# Shaping a minibinder for zebrafish leucine-rich repeat-containing protein 57

The target is leucine-rich repeat-containing protein 57 from the zebrafish, Danio rerio. Its site spans a row of strands, mixing polar, charged and hydrophobic side chains, and reaches a helix at the C-terminus.

Target sequence: MGNSALKAHLETSQKTGVFQLTGKGLTEFPEDLQKLTANLRTVDLSNNKIEELPAFIGSFQHLKSFTISCNKLTSLPNDIGKLKKLETLILNGNQLKQLPSSIGQLKSLRTLSLSGNQFKEFPSGLGTLRQLDVLDLSKNQIRVVPAEVAELQAIEINLNQNQISSVTQEVSRTPRLKVLRLEENCLELSSIPLSILTDSQVSLLSVEGNLFEVKKMRDLEGYDKYMERFTATKKKFA

The starting minibinder, 65 residues long: MSKEFEEIFEKVKKLFKKRGFPVNEEELKKLVYELYKNNKSNVSGSRAALAYFLSQQAMVQILRD

Predicted starting complex, target first:
Amino acid sequence: MGNSALKAHLETSQKTGVFQLTGKGLTEFPEDLQKLTANLRTVDLSNNKIEELPAFIGSFQHLKSFTISCNKLTSLPNDIGKLKKLETLILNGNQLKQLPSSIGQLKSLRTLSLSGNQFKEFPSGLGTLRQLDVLDLSKNQIRVVPAEVAELQAIEINLNQNQISSVTQEVSRTPRLKVLRLEENCLELSSIPLSILTDSQVSLLSVEGNLFEVKKMRDLEGYDKYMERFTATKKKFA
Amino acid sequence: MSKEFEEIFEKVKKLFKKRGFPVNEEELKKLVYELYKNNKSNVSGSRAALAYFLSQQAMVQILRD
């Protein structure tokens, strides 16, 4: 990427509040963005080769949307938690294995997308995200949906294409959970917590591609209650 | 509606087919248009990325009580 092209992007972004530099082979977060921390509301650095974010990431006081998909991030700095206005954080296709403890400080976060990373465990510390609507953890290596999932405010959790073989009964207590996607995992029929069918708000439980025939779910206690919720919810889409 | 929005909405329709509920396209279009107007400058500029974001937001809004 030539310096004149970056300079032109910076000048435009200062006026618009939007910086987008995708598919340019960047190996480092552009340091010149530090000059725009008061301006930028949207940053997209997807499809580059960035390996780490600088500490000054926390200085983007007005940032609402940060997308840095398909890079080479292995970690996030604790400074990410300073982004108090951040609503959308898209980190798909990186090499993340864990989140910093400060992730729970993202008080405005509505969408967290971590698809296609290297998580082996369900990330902790997300229960304080009171605005969170969508959590996408698809295409990781997670093996267990742990009890702490009940702390989440998410309406949709996508865990498709993991290695999940165990799901906590506590998932039924997740207060706003309507859609739980568990397609292409390692679940047996007995792995389905009956409480999710009988006593939860889940109206779409997606389990195709596991170790059982989906039609066998008709035999589980609570299936008819679940189908009532699915049918009622389907009407909202009509 | 603009050509830009029409292109984005076609992508949203394709994405929505995979979300698990059959949808009324006319009602979806109205909802997505309102979200598009309110979020256009706050999400990355690629039409594919915007369509993905709008499909998620529409889904969540329909599910929310």

All structures and binding effects here are computed, and none has been measured. Each trial mutates the binder and is compared with the current lead, the best design up to that point.

## The C-terminal helix and the early strands

What do Val23→Phe, Asn24→Met and Phe53→Leu do together? Val23 and Asn24 meet target Phe237, Asn24 also touches Ala238, and Phe53 grazes target Thr88. The variant is predicted to bind worse. Met24 preserves the old contacts and Leu53 settles against Thr88, but Phe23 only brushes Phe237, perhaps because its ring fits poorly.

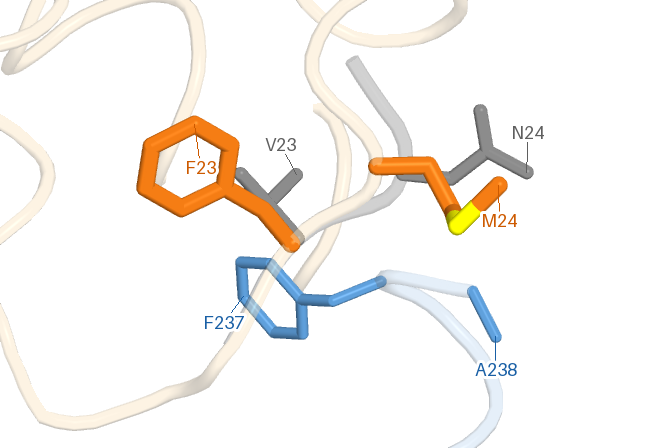
Asn24→Met and Val23→Phe near target Phe237 and Ala238, with old side chains gray, new ones orange and target residues blue. The close-ups each come from a single predicted structure, whose polar contacts are dashed; the text follows the consensus of the predictions, so the two can differ.

How about Ser41→Asp, Asn42→Val and Ile62→Val? The first two residues make backbone hydrogen bonds with target Thr42, while Ile62 rests on target Lys236 and Phe237. The modelled interface improves greatly, and this becomes the current lead. Asp41 meets target Val18 and hydrogen-bonds to Gln20, Val42 engages target Ser65 and Thr67, and Val62 keeps its predecessor's partners. Binder Phe53 also gains packing, suggesting better seating along the strands, though no single mutation can take the credit.

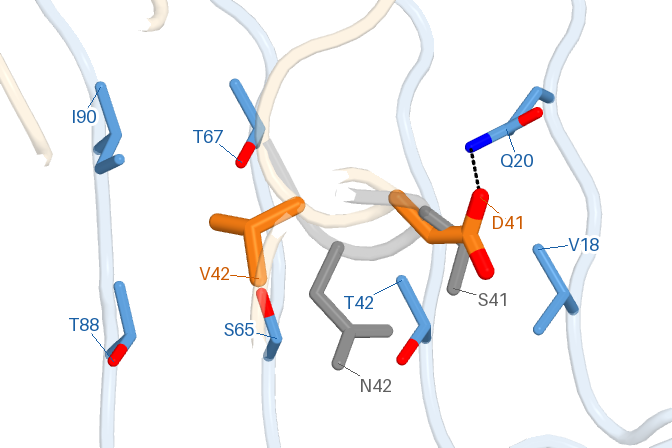
Asn42→Val and Ser41→Asp near target Val18, Gln20, Ser65 and Thr67, with the old binder laid onto the new pose.

## The later strands and their neighbors

What follows from Pro22→Tyr, Arg64→Glu and Asp65→Trp? Pro22 touches target Lys234, Arg64 forms a salt bridge with target Asp133, and Asp65 has no steady partner. The calculation strongly disfavors the combination. Glu64 pairs with target Arg176 instead and Trp65 reaches target Lys236, but Tyr22 makes little contact. The binder shifts, and the new contacts apparently cannot replace those lost.

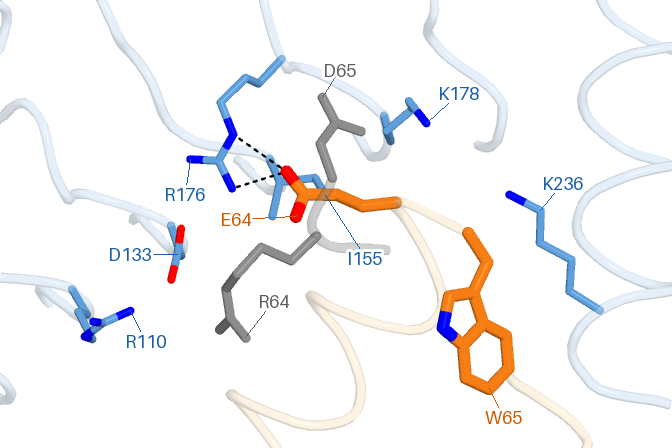
Arg64→Glu and Asp65→Trp near target Asp133, Arg176 and Lys236.

Does Met59→Tyr suit a position that lies against target Val179 and Phe237? It comes out far behind in the prediction. Tyr59 hydrogen-bonds to target Glu156 and Arg181, but the binder moves, and its distant Asp41 loses contacts. A rigid ring probably cannot fit where flexible methionine does.

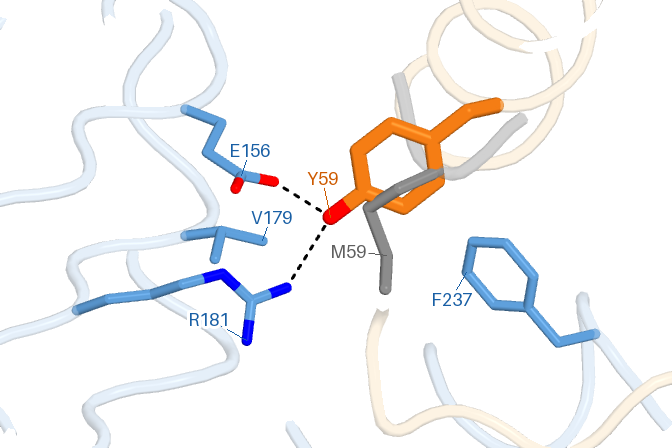
Met59→Tyr among target Glu156, Val179, Arg181 and Phe237.

What happens with Phe21→Leu, Asp41→Tyr and Tyr52→Lys? Phe21 touches target Leu204, Phe230, Thr233 and Phe237, Asp41 holds target Val18 and Gln20, and Tyr52 hydrogen-bonds to target Asp136 and Asn158. Predicted binding is about the same, so the current lead stays. Leu21 retains Leu204 and Phe237, Tyr41 keeps both partners, and Lys52 finds none. Extra packing by binder Pro22 may offset the losses.

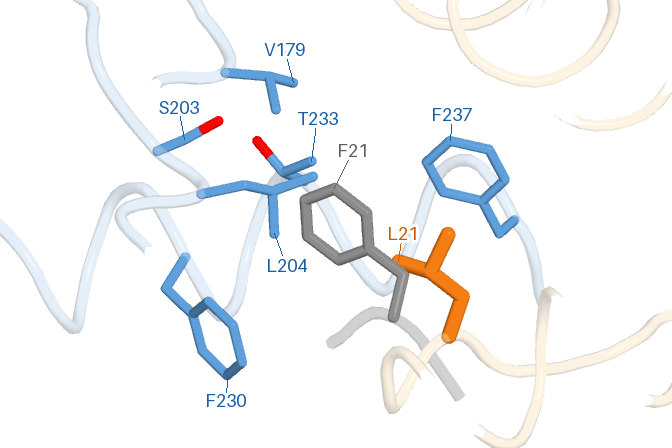
Phe21→Leu near target Leu204, Phe230, Thr233 and Phe237.

## Both ends of the site

How do Asn24→Leu, Val42→His and Asp65→Tyr fare? Asn24 bonds backbone to backbone with target Phe237, Val42 meets target Ser65 and Thr67, and Asp65 is unpaired. The modelled interface deteriorates sharply. Leu24 loses the backbone bond, His42 bonds to Ser65, and Tyr65 skims target Lys236. Binder Asp41 also leaves its partners, so both ends may be loosened.

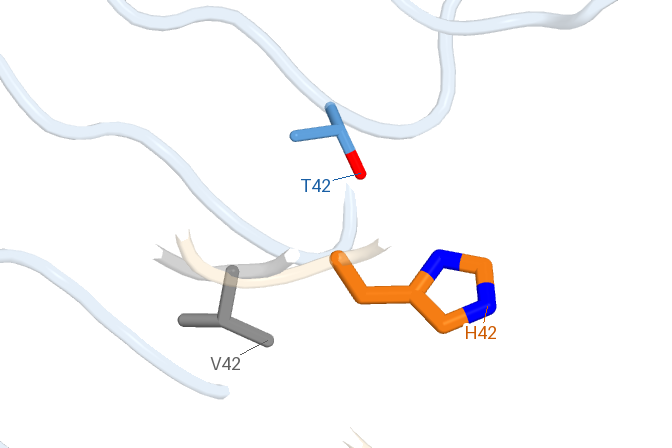
Val42→His near target Thr42, with the old binder laid onto the new pose.

What does Ser44→Leu do alone? The serine touches target Gln20 and hydrogen-bonds to target Asp44. The mutant is predicted to bind worse. Leu44 lies against target Thr67 and Ile90 instead, and this greasy contact probably fails to repay the lost hydrogen bonds.

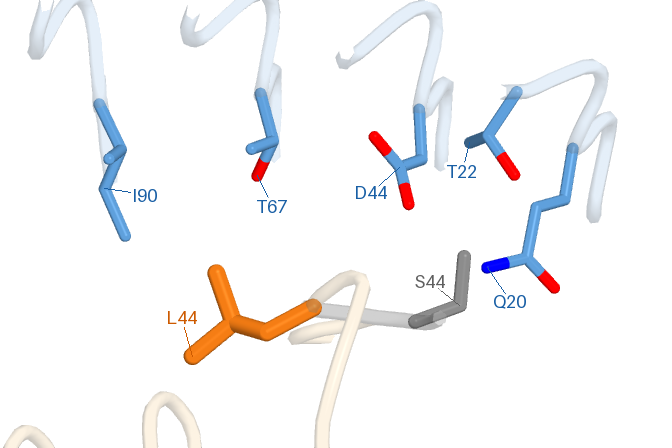
Ser44→Leu among target Gln20, Asp44, Thr67 and Ile90.

And Pro22→Trp, Gln57→Thr and Met59→Val? Pro22 leans on target Lys234, Gln57 hydrogen-bonds to target Thr111, and Met59 contacts target Val179 and Phe237. The trio falls far behind in the prediction, with no reliable placement of the binder. Shorter, branched residues may suit its third helix poorly, but there are no contacts to confirm that.

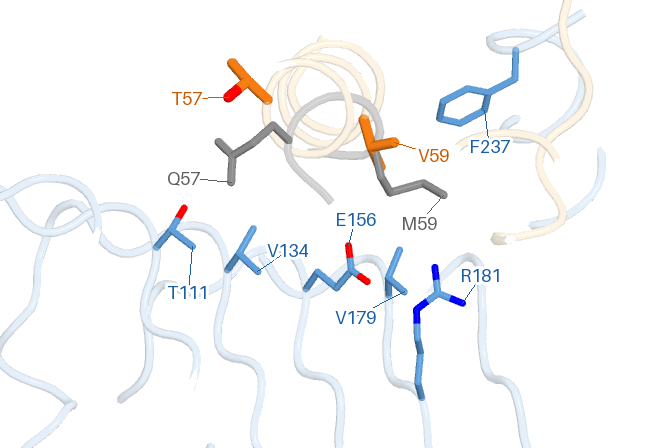
Met59→Val and Gln57→Thr near target Thr111, Val179 and Phe237.

What comes of Arg19→Ile, Gly20→Phe and Ser44→His? Arg19 sits against the similarly charged target Arg181, Gly20 grazes target Leu204 and Phe230, and Ser44 bonds to target Asp44. The prediction is essentially unchanged, and the mutations are not kept. Ile19 reaches Leu204, while His44 hydrogen-bonds to target Gln20 and retains the backbone bond to Asp44. Phe20 covers the target's C-terminal helix as binder Phe21 gives up contacts there, which looks like an even trade.

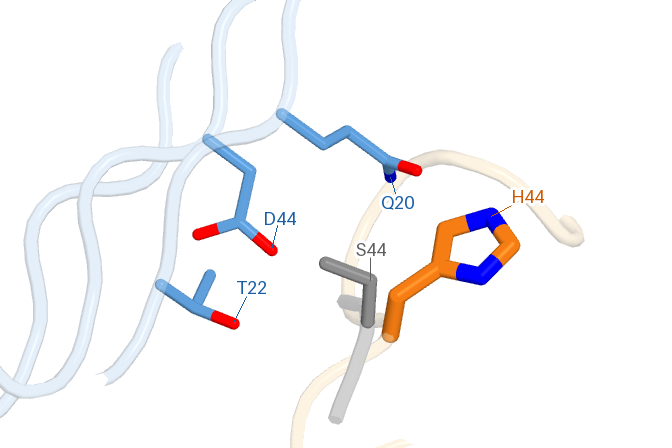
Ser44→His beside target Gln20, Thr22 and Asp44.

Where do Phe21→Leu, Asn39→Tyr and Ser44→Pro lead? Phe21 spans target Leu204 and the C-terminal helix, Asn39 has no lasting contact, and Ser44 engages target Gln20 and Asp44. Predicted binding is much worse. On the target, Leu21 touches Lys234 and Phe237, Tyr39 touches Thr88, and Pro44 touches Ser46 and Thr67. Proline is a plausible cause, since it restricts the loop and drops the bonds to Asp44.

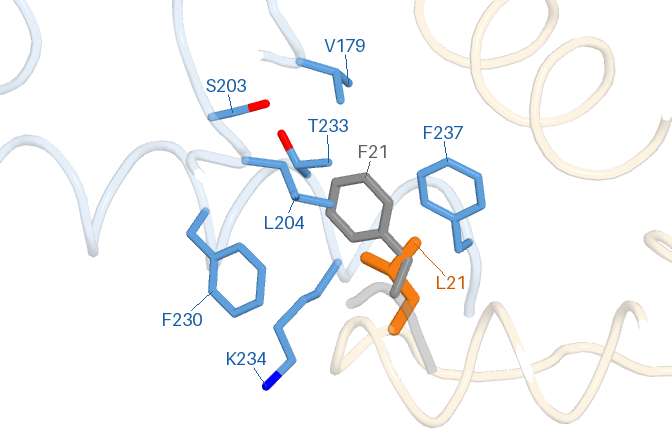
Phe21→Leu near target Leu204, Lys234 and Phe237.

## The binder's third helix and its loops

How does Arg64→Tyr affect a position that pairs with target Asp133 and rests on Ile155? The calculation heavily disfavors it and yields no trustworthy bound arrangement. Like the earlier glutamate, tyrosine cannot form a salt bridge with Asp133, suggesting that positive charge matters here.

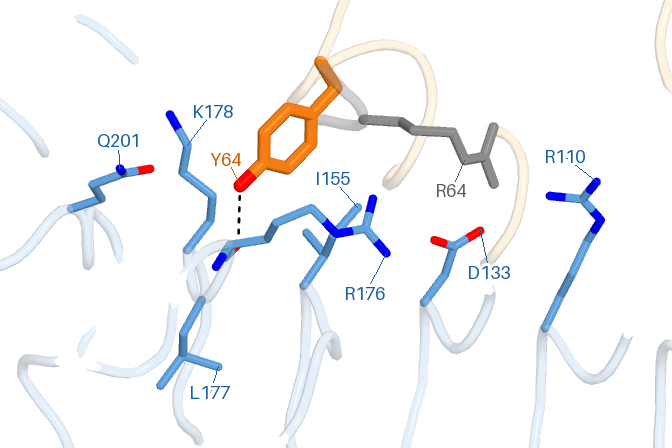
Arg64→Tyr near target Arg110, Asp133, Ile155 and Arg176.

What about Val42→Asn, Val62→Phe and Leu63→Gln? On the target, Val42 meets Ser65 and Thr67, Val62 meets Lys236 and Phe237, and Leu63 meets Lys178 and Phe237. The modelled interface deteriorates greatly. Asn42 keeps its partners and Phe62 still touches Phe237, but Gln63 leaves that ring and bonds to target Ser203. Binder Phe16 and Phe21 lose Phe237 too, so a disrupted hydrophobic cluster may be responsible.

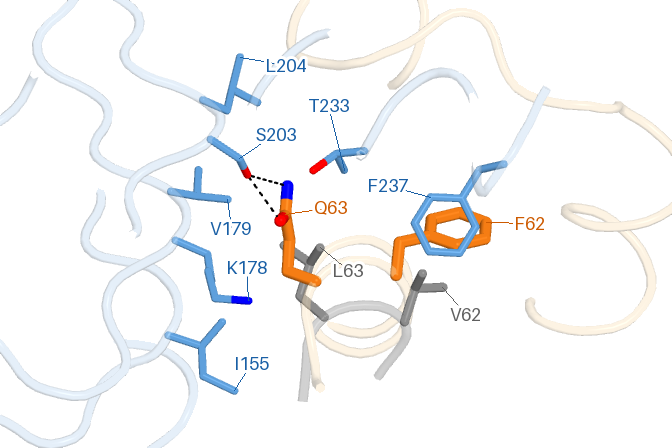
Leu63→Gln and Val62→Phe near target Lys178, Ser203 and Phe237.

What is the effect of Val23→Tyr, Asn24→Phe and Val43→Tyr? Val23 brushes target Phe237, Asn24 bonds to that residue's backbone, and Val43 lightly touches target Asp44 and Ile90. This set is predicted to bind far worse. Contacts at binder positions 23 and 24 hardly change, while Tyr43 reaches target Thr88 and binder Asp41 loses its hold. Added bulk may displace that stretch.

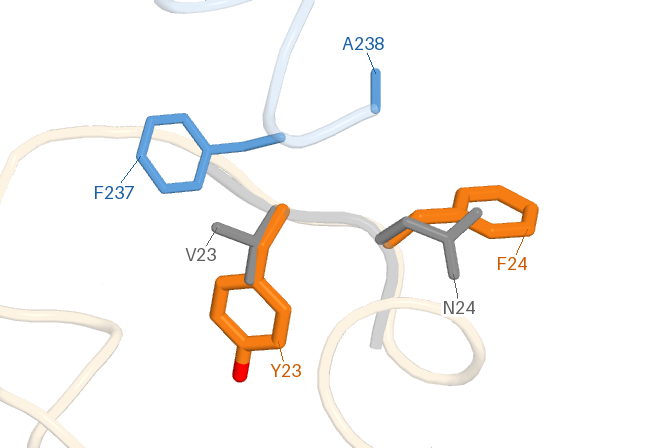
Asn24→Phe and Val23→Tyr beside target Phe237 and Ala238.

How does Val60→Phe fare, where valine nestles against target Val134 and Ile155? It ends up far behind in the prediction, and the binder cannot be placed with confidence. The ring is probably too large for this spot.

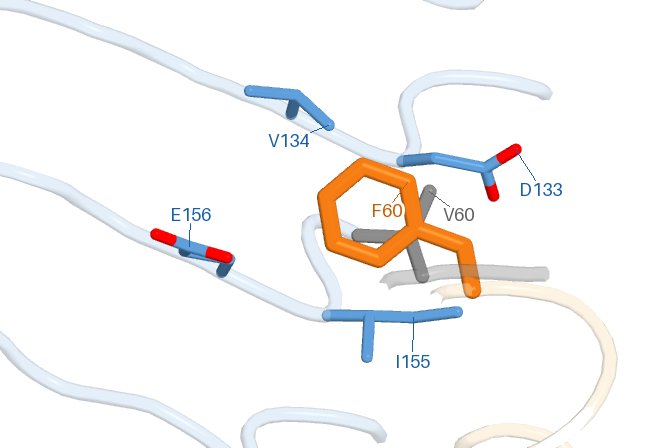
Val60→Phe near target Asp133, Val134, Ile155 and Glu156.

## Around target Leu204 and Phe237

What do Phe21→Tyr, Ser44→Gln and Asp65→Leu bring? Phe21 lies on target Leu204 and the C-terminal helix, Ser44 bonds to target Asp44, and Asp65 lacks a partner. The calculation strongly disfavors them, leaving no dependable structure to explain why. Burying tyrosine's hydroxyl is one possible cost.

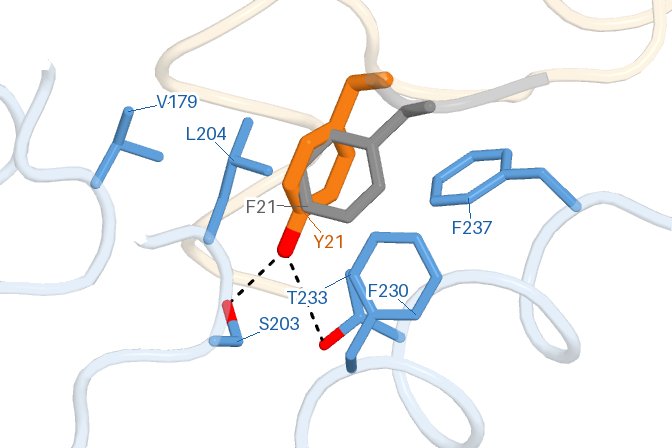
Phe21→Tyr among target Leu204, Phe230, Thr233 and Phe237.

And Phe21→Ile alone, on that same patch? It comes out slightly ahead in the prediction and becomes the current lead. Ile21 keeps only target Phe237, while binder Met59 gains target Leu204. The smaller side chain may let its neighbors settle, though the contacts do not clearly explain the gain.

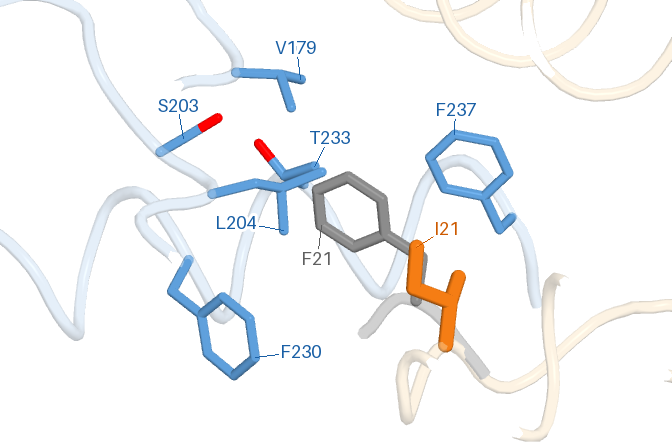
Phe21→Ile among target Leu204, Phe230, Thr233 and Phe237.

What results from Arg19→Asp, Ile21→Leu and Asn39→Tyr? Arg19 adjoins target Arg181, Ile21 touches target Phe237, and Asn39 makes no steady contact. The modelled interface improves, and all three mutations enter the current lead. Asp19 forms a salt bridge with Arg181, Leu21 adds target Lys234, and Tyr39 stays unengaged. Turning repulsion into attraction is the likeliest reason, despite nearby target Glu183, but that change is not tested alone.

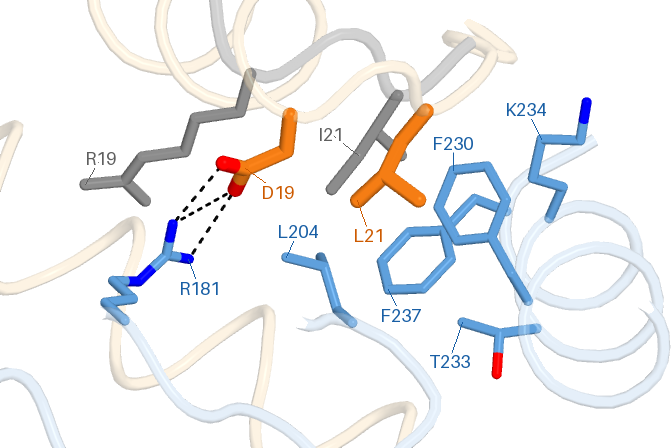
Ile21→Leu and Arg19→Asp near target Arg181, Leu204, Lys234 and Phe237.

How do Asp19→Met, Pro22→Val and Gln56→Lys compare? Asp19 pairs with target Arg181, Pro22 lies along the target's C-terminus, and Gln56 touches target Val134 and hydrogen-bonds to Asp136. The variant is predicted to bind much worse, with no convincing bound position. Losing the salt bridge, proline's rigidity or glutamine's hydrogen bond could each contribute.

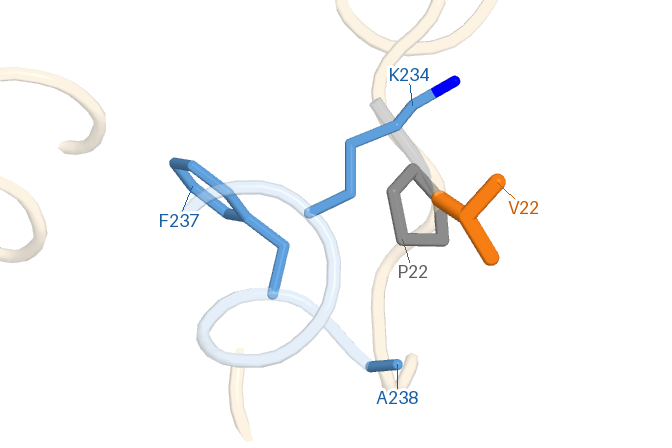
Pro22→Val beside target Lys234, Phe237 and Ala238.

## The whole interface

The best design carries Arg19→Asp, Phe21→Leu, Asn39→Tyr, Ser41→Asp, Asn42→Val and Ile62→Val, and is predicted to bind far better than the start.

Its sequence: MSKEFEEIFEKVKKLFKKDGLPVNEEELKKLVYELYKNYKDVVSGSRAALAYFLSQQAMVQVLRD

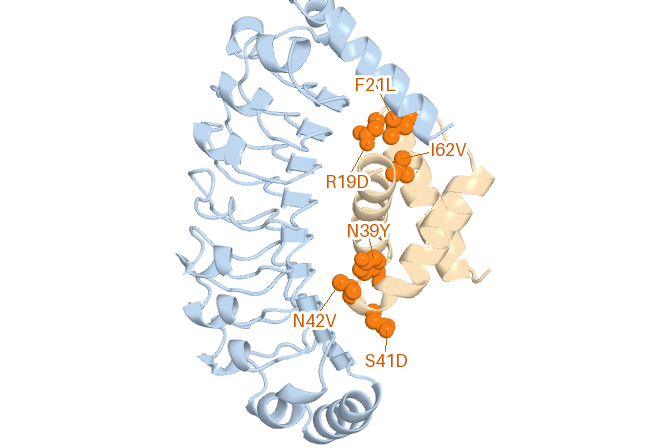
The final complex, with the target pale blue, the binder pale orange and side chains that differ from the start as orange spheres.

The predictions favor a hydrophobic cluster around target Phe237, supplied by binder Phe16, Leu21, Pro22, Met59, Val62 and Leu63, with a backbone bond from position 24. They also favor complementary charges: binder Arg64 facing target Asp133 and, less certainly, binder Asp19 facing target Arg181.

On the early strands, the favored designs seat binder position 41 against target Val18 and Gln20, position 42 against target Ser65 and Thr67, and a polar residue at 44 beside target Asp44. Binder Tyr52, Gln56 and Gln57 add hydrogen bonds across the middle, although Tyr52 is replaceable in one combination.

The clearest things to avoid, according to the calculation, are aromatic rings at binder positions 59, 60 and 64, and leucine at 44. A new local contact seldom pays in these predictions when it unseats the binder elsewhere.